Side-chain changes in a minibinder against a Pseudomonas DUF294 protein

The binder covered a mostly helical surface on a DUF294 domain-containing protein from Pseudomonas, where leucines and a tyrosine lay beside charged and polar side chains. It was a 67-residue minibinder that met this surface with its first two helices.

Target sequence, possibly one domain of the protein: MLARKNGEKATLDLKVQGLTPFVDGARLLALANGIGAINTLERLRQLVSKQVIEPLDGAAYEEAYHFIQQTRMQQHQRQTRENQPYSNRVDPDSLNHLDRRILRESLRQAQRLQSSLALRYQL

Starting binder: DRFMRRLIVAVLKFLSLQQKAEGADEEGEERRAEARRAFDRLLDAVENGDSDAEELLEELMRLLRRV

Backbone model:
């Protein structure tokens, strides 16, 4: 589901599949819980502090968000060095084995957060 | 209360549709970008207490129904 290629090579959209669930999800929760912070990580931390998010889940979300952002920045740096158009898509096979595994788990955390919202608001 | 529930429903539908591969062509990407702009405007308005938040919610809901 996370890969959207025509069957030749699976790629992952780090922004759409990785970052936006955290950014938009934390924004919705912050709004619903009276949190005025605008930074995504600060929103997550304050949501944990207010017991809206369990501490272990919040830690996992923060780590996932950070890793995805780091991976995206590394992708952009490579694209700049190679004079390539910027893209948020990454080929998981271009990552070493450990990073590929961490990236996939990080994307799973993004989906966990999004799914938890549906359960929280009974949708 | 009623507004907030409608807001949450619209936001969750928006997030779900942004994850789908539907309309991977230029027209689909344009529709997703339009919905993203409407979502951002709506959340900005709600955060700032702007009086047009209800109108912006209806706009987002219209865009999401077209998908």
């Amino acid at each position: 589901m996370l890969a959207r290629k025509n069957g030749e090579k699976a790629t992952l959209d780090l922004k759409v599949q990785g970052l936006t669930p955290f950014v938009d999800g934390a924004r919705l929760l912050a709004l619903a819980n009276g949190i005025g912070a605008i930074n995504t990580l600060e929103r997550l931390r304050q949501l944990v502090s207010k017991q809206v998010i369990e501490p272990l889940d919040g830690a996992a979300y923060e780590e996932a968000y950070h890793f995805i952002q780091q991976t995206r920045m590394q992708q952009h740096q490579r694209q700049t060095r190679e004079n390539q158009p910027y893209s948020n898509r990454v080929d998981p096979d271009s990552l070493n084995h450990l990073d590929r595994r961490i990236l996939r788990e990080s994307l799973r955390q993004a989906q966990r957060l999004q799914s938890s919202l549906a359960l929280r608001y009974q949708l | 209360d009623r507004f907030m529930r409608r807001l949450i429903v619209a936001v969750l539908k928006f997030l779900s549709l942004q994850q789908k591969a539907e309309g991977a062509d230029e027209e689909g990407e344009e529709r997703r970008a339009e919905a993203r702009r409407a979502f951002d405007r709506l959340l900005d308005a709600v955060e700032n207490g702007d009086s047009d938040a209800e109108e912006l919610l209806e706009e987002l809901m219209r865009l999401l129904r077209r998908v």

All structures and effects on binding were computed, and none was measured. Each mutant was built on the best design so far, called the baseline, and compared with it.

V9K with V11T, both in helix 1, improved predicted engagement of the target and became the baseline. Like the valines before them, Lys9 lay against the target's Leu123 and Thr11 against its Leu28. The binder's Met4, Leu7 and Ile8 gained contacts with the target's Ala32, Leu28 and Leu123, respectively, although two polar links elsewhere were lost. Closer seating of helix 1 may explain the gain, which could not be assigned to either change.

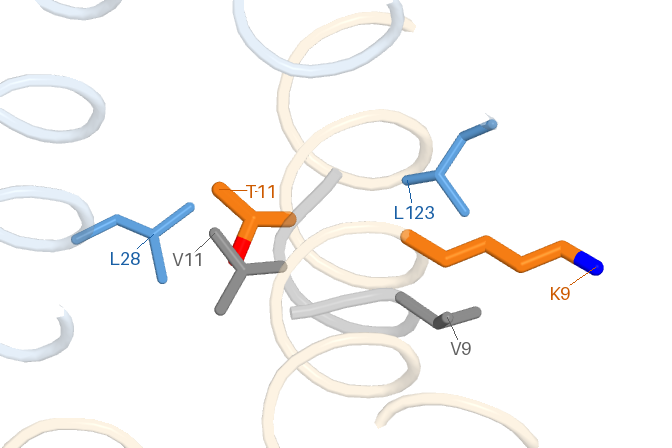
V9K and V11T beside the target's Leu28 and Leu123, with old side chains gray, new ones orange and target residues blue. Only one of the repeated predictions is pictured each time, with dashes for its possible hydrogen bonds; some don't hold up in repeat predictions, and the text doesn't count them.

Predicted binding with D40E and L43Q, in helix 2, worsened sharply. Leu43 had rested on the target's Arg27, and Gln43 added hydrogen bonds to it, while Glu40 lost the faint contact Asp40 had made there. Salt bridges from the binder's Arg36 and Asp44 also disappeared. The new hydrogen bonds apparently could not compensate for losing those bridges and a hydrophobic side chain.

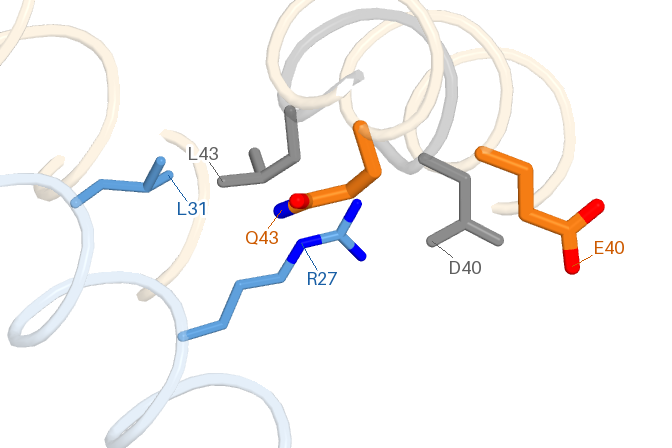
L43Q and D40E with the target's Arg27 and Leu31.

The I8L and R36E mutant looked like a much worse binder in the prediction. Leu8 kept the target's Leu28 and Tyr121 but missed Leu123, which isoleucine had reached. In helix 2, Glu36 paired with the target's Lys15, whereas arginine had paired with its Asp24. An acid near Asp24 was plausibly unfavorable, though the reduced packing may also have mattered.

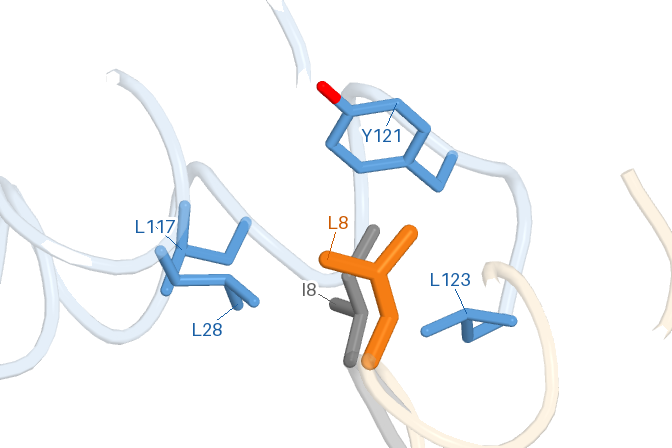
I8L among the target's Leu28, Leu117, Tyr121 and Leu123.

With R5M and L43K present, the binder's hold was predicted to loosen greatly, and no reliable pose emerged. Methionine could not reproduce the hydrogen bond from Arg5's side chain to the backbone of the target's Tyr121. Lysine put a positive charge where Leu43 had met the target's Arg27, so repulsion was a possible cause.

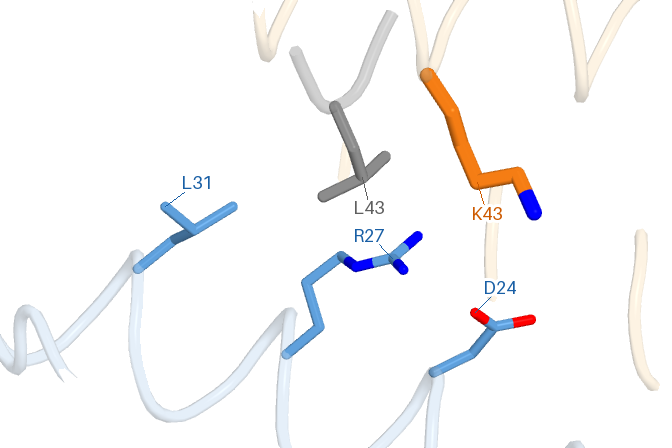
L43K near the target's Asp24, Arg27 and Leu31.

R5K with K9L left predicted engagement comparable to the baseline, and neither was kept. Lys5 lost the arginine's backbone hydrogen bond and only grazed the target's Tyr121 and Leu123, while Leu9 made less contact with Leu123 than lysine had. These contacts at the edge of the site seemed dispensable here.

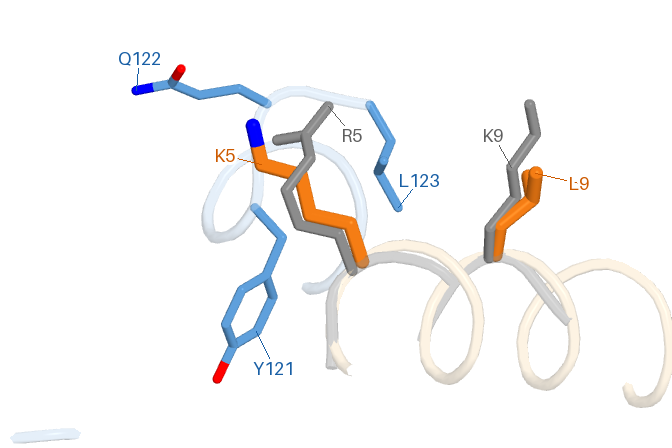
R5K and K9L beside the target's Tyr121, Gln122 and Leu123.

Predicted binding with R5K and L15T worsened. Lys5 again made only glancing contacts. In helix 1, Leu15 had spanned the target's Asp24 and Gln114, whereas Thr15 hydrogen-bonded to Gln114 and no longer covered Asp24. The binder's Gln19 also lost its bonds to the target's Gln111 and Gln114. Since R5K had been tolerated in the previous mutant, the shorter side chain at 15 was the likelier cause.

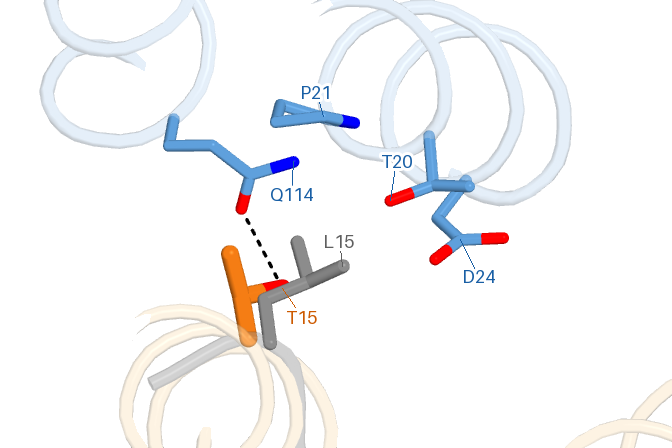
L15T with the target's Thr20, Pro21, Asp24 and Gln114.

The L12Y and L15S mutant also looked like a weaker binder in the model. Leu12 had nestled against the target's Gln114, Leu117 and Ala118, but tyrosine kept only Ala118 and reached toward Leu123, which the binder's Ile8 stopped touching. Ser15 contacted the target's Gln114 but not its Asp24. Both leucines probably filled their spaces better than the replacements.

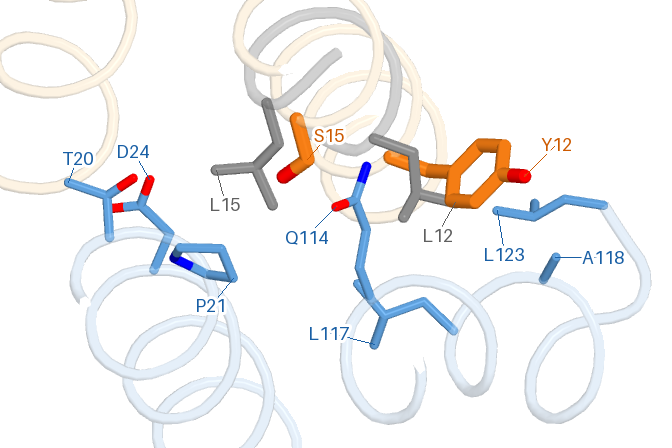
L12Y and L15S with target residues including Asp24, Gln114, Leu117, Ala118 and Leu123.

Given L12T and V46A, the predicted hold loosened greatly, leaving no dependable pose. Both changes shortened hydrophobic side chains, one facing the target's Leu117 and Ala118 from helix 1, the other facing its Leu31 from helix 2. Thinning the packing on both helices may have been too much.

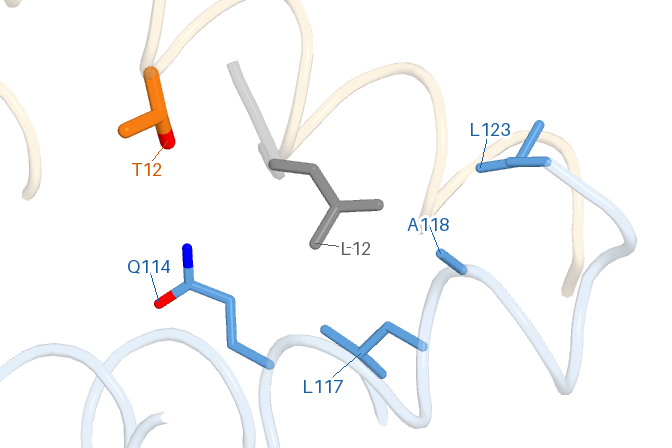
L12T, laid onto the baseline's pose, near the target's Gln114, Leu117, Ala118 and Leu123.

M4N with S16F, both in helix 1, greatly reduced predicted engagement. Met4 had touched the target's Ala32, but the shorter, polar asparagine found no lasting partner. Phe16 only skimmed the target's Gln114, as serine had, and the binder's Ile8 lost the target's Leu123. The start of helix 1 may have lost an anchor while the added ring gained nothing.

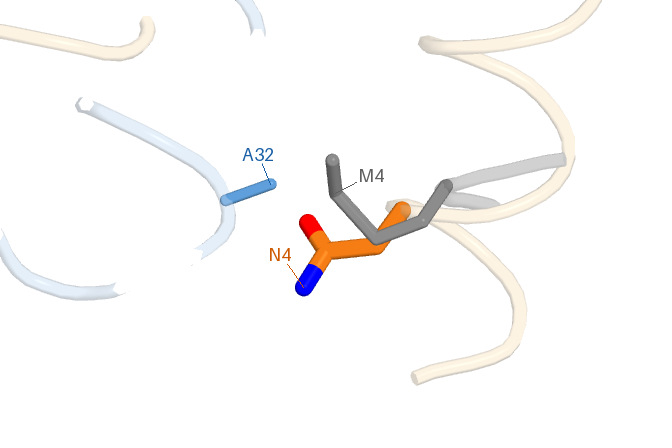
M4N near the target's Ala32.

Predicted binding with E22T and G23D, in the loop after helix 1, held steady, and the baseline stayed. Thr22 brushed the target's Arg4 and Lys5, much as glutamate had brushed Lys5. Asp23 formed a salt bridge with the target's Arg89, where glycine had made no stable contact. Such a peripheral ion pair may barely repay the cost of shedding water.

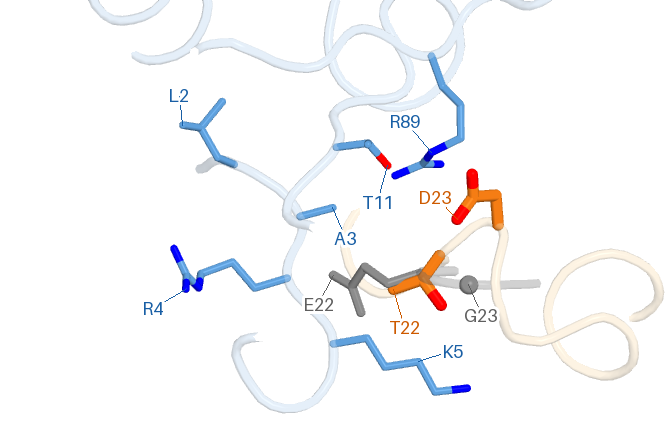
E22T and G23D with target residues including Arg4, Lys5 and Arg89.

The Q19E and L43K mutant looked like a far poorer binder, with no trustworthy pose predicted. Gln19, in helix 1, had hydrogen-bonded to the target's Gln111 and Gln114, and glutamate removed its donor group while adding a charge. Both mutants carrying L43K had now lost their pose, which cast suspicion on lysine beside the target's Arg27 and left the effect of Q19E unresolved.

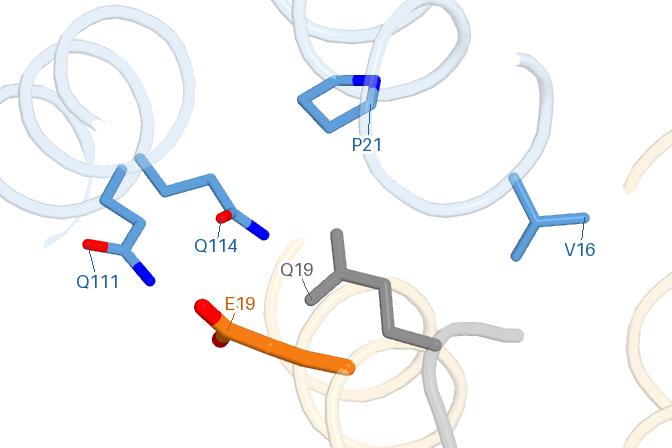
Q19E with the target's Val16, Pro21, Gln111 and Gln114.

With I8V and L43F in place, the hold was predicted to tighten, and this mutant became the baseline. Val8 kept isoleucine's contacts with the target's Leu28, Tyr121 and Leu123, although the binder's Lys9 slipped off Leu123. Where Leu43 had rested on the target's Arg27, Phe43 also covered Leu28 and Leu31. A ring suits both an arginine's flat face and neighboring leucines, making it a plausible source of the gain, though it was never tested alone.

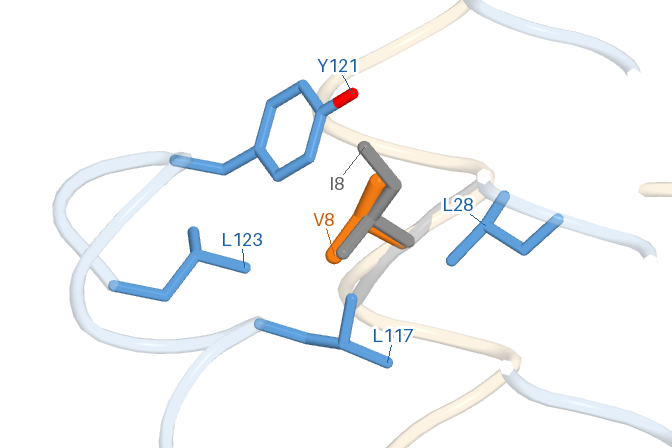
I8V among the target's Leu28, Leu117, Tyr121 and Leu123.

T11I with L12Y reduced predicted engagement severely. Ile11 met the target's Leu28 just as threonine had. Tyr12 again gave up the target's Leu117 for Leu123, and the binder's Val8 lost Leu123. This repeated the earlier tyrosine pattern, suggesting that the ring crowded position 8 while leaving leucine's space poorly filled.

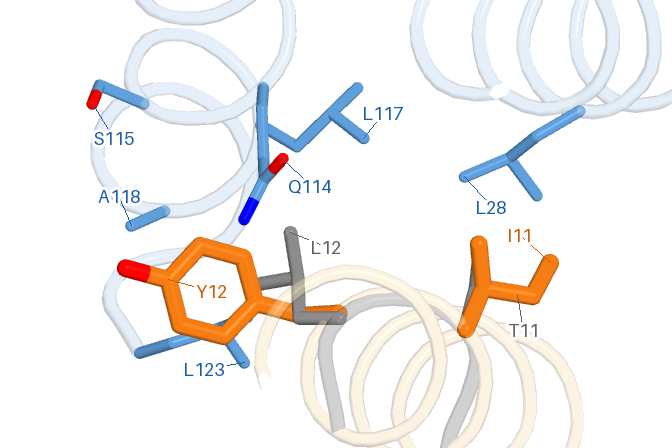
L12Y and T11I with target residues including Leu28, Leu117, Ala118 and Leu123.

Predicted binding with L12A and F14M, both in helix 1, worsened. Ala12 lost all of leucine's contacts, and Met14 lost phenylalanine's slight touch on the target's Asp24. The binder's Gln19 also lost its bond to the target's Gln114. An unfilled space at position 12 was the simplest explanation.

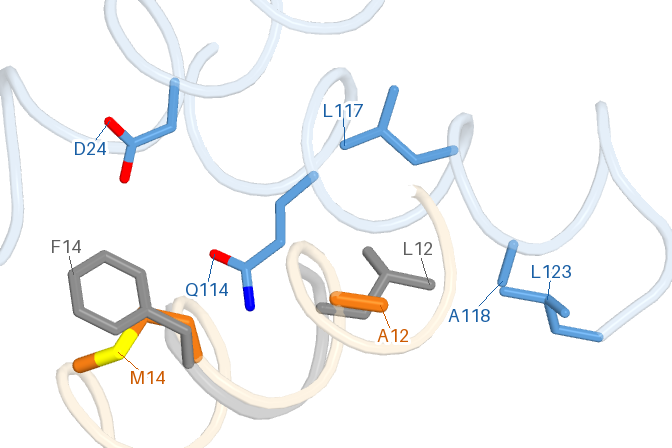
L12A and F14M near the target's Asp24, Gln114, Leu117, Ala118 and Leu123.

The Q18A and F39L mutant looked like a better binder in the prediction and became the baseline. In helix 1, Ala18 grazed the target's Val16 as glutamine had, while in helix 2, Leu39 made less contact with the target's Asp24 than phenylalanine. Farther away, the binder's Arg5 gained packing on the target's Tyr121 and Leu123 and a hydrogen bond to its Gln122 backbone. The local contacts did not explain the gain, though smaller side chains may have let the helices settle.

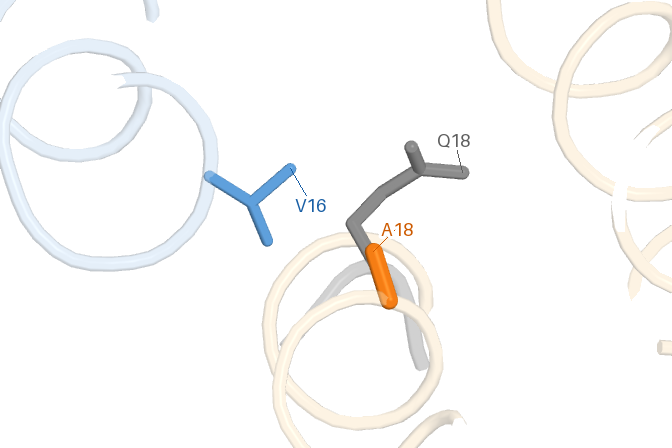
Q18A beside the target's Val16.

Once G23Y and V46P were introduced, the predicted hold loosened greatly. Tyr23 in the loop found no partner, like glycine before it. Pro46 lost valine's contact with the target's Leu31, and the binder's Phe43 came away from the target's Asp24 and Leu31. Proline probably distorted helix 2, although replacing the loop glycine could have contributed.

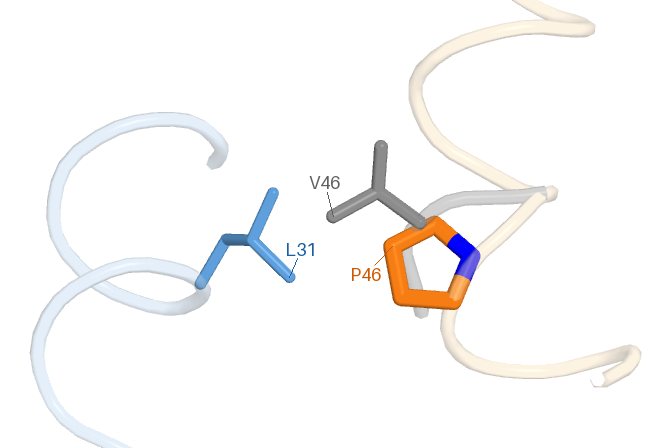
V46P near the target's Leu31.

E22K with E47L gave predicted engagement similar to the baseline and was not kept. Position 22 stayed clear of the target. In helix 2, Leu47 retained the contact with the target's Leu31 but gave up glutamate's salt bridges to its Arg27 and Arg43. Either those bridges added little or leucine's packing made up for them.

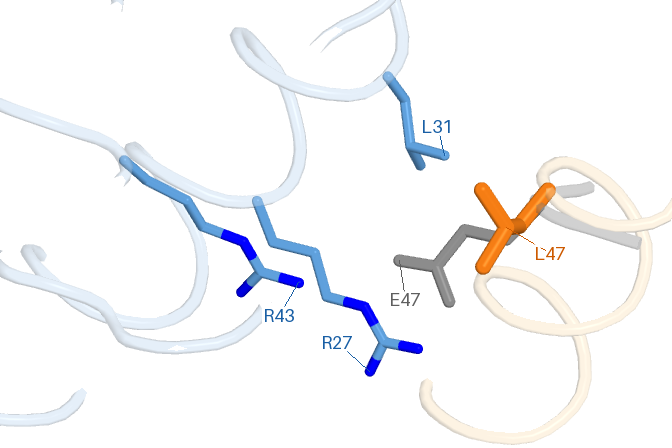
E47L with the target's Arg27, Leu31 and Arg43.

The best design was the Q18A and F39L mutant, which also carried V9K, V11T, I8V and L43F. It had a confidently modelled interface and was predicted to bind far better than the starting design.

Final binder: DRFMRRLVKATLKFLSLAQKAEGADEEGEERRAEARRALDRLFDAVENGDSDAEELLEELMRLLRRV

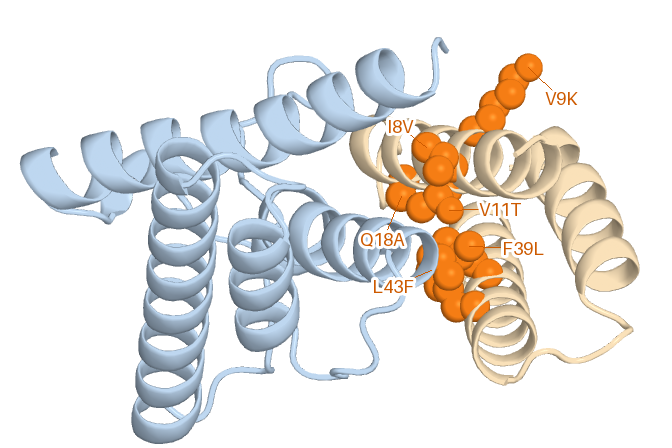
The final complex, with the target pale blue, the binder pale orange and side chains that differ from the start as orange spheres.

The predictions favored well-fitted hydrophobic packing from both helices, although paired changes made every single-position preference an inference. On helix 1, that meant Met4 against the target's Ala32, a β-branched residue at 8 among its Leu28, Tyr121 and Leu123, leucine at 12 against its Leu117 and Ala118, and leucine at 15 between its Asp24 and Gln114. On helix 2, it meant phenylalanine at 43 across the target's Arg27, Leu28 and Leu31, with valine at 46 on Leu31. The best design also kept Gln19 bonded to the target's Gln114, Arg36 paired with its Asp24, and Asp44 paired with its Arg27.

The predictions disfavored mutants with tyrosine or small residues at 12, short polar residues at 4 or 15, an acid at 36, lysine or glutamine at 43, and alanine or proline at 46. Binder positions 9, 22 and 47 appeared more forgiving, and new polar contacts gave no sign of making up for lost packing.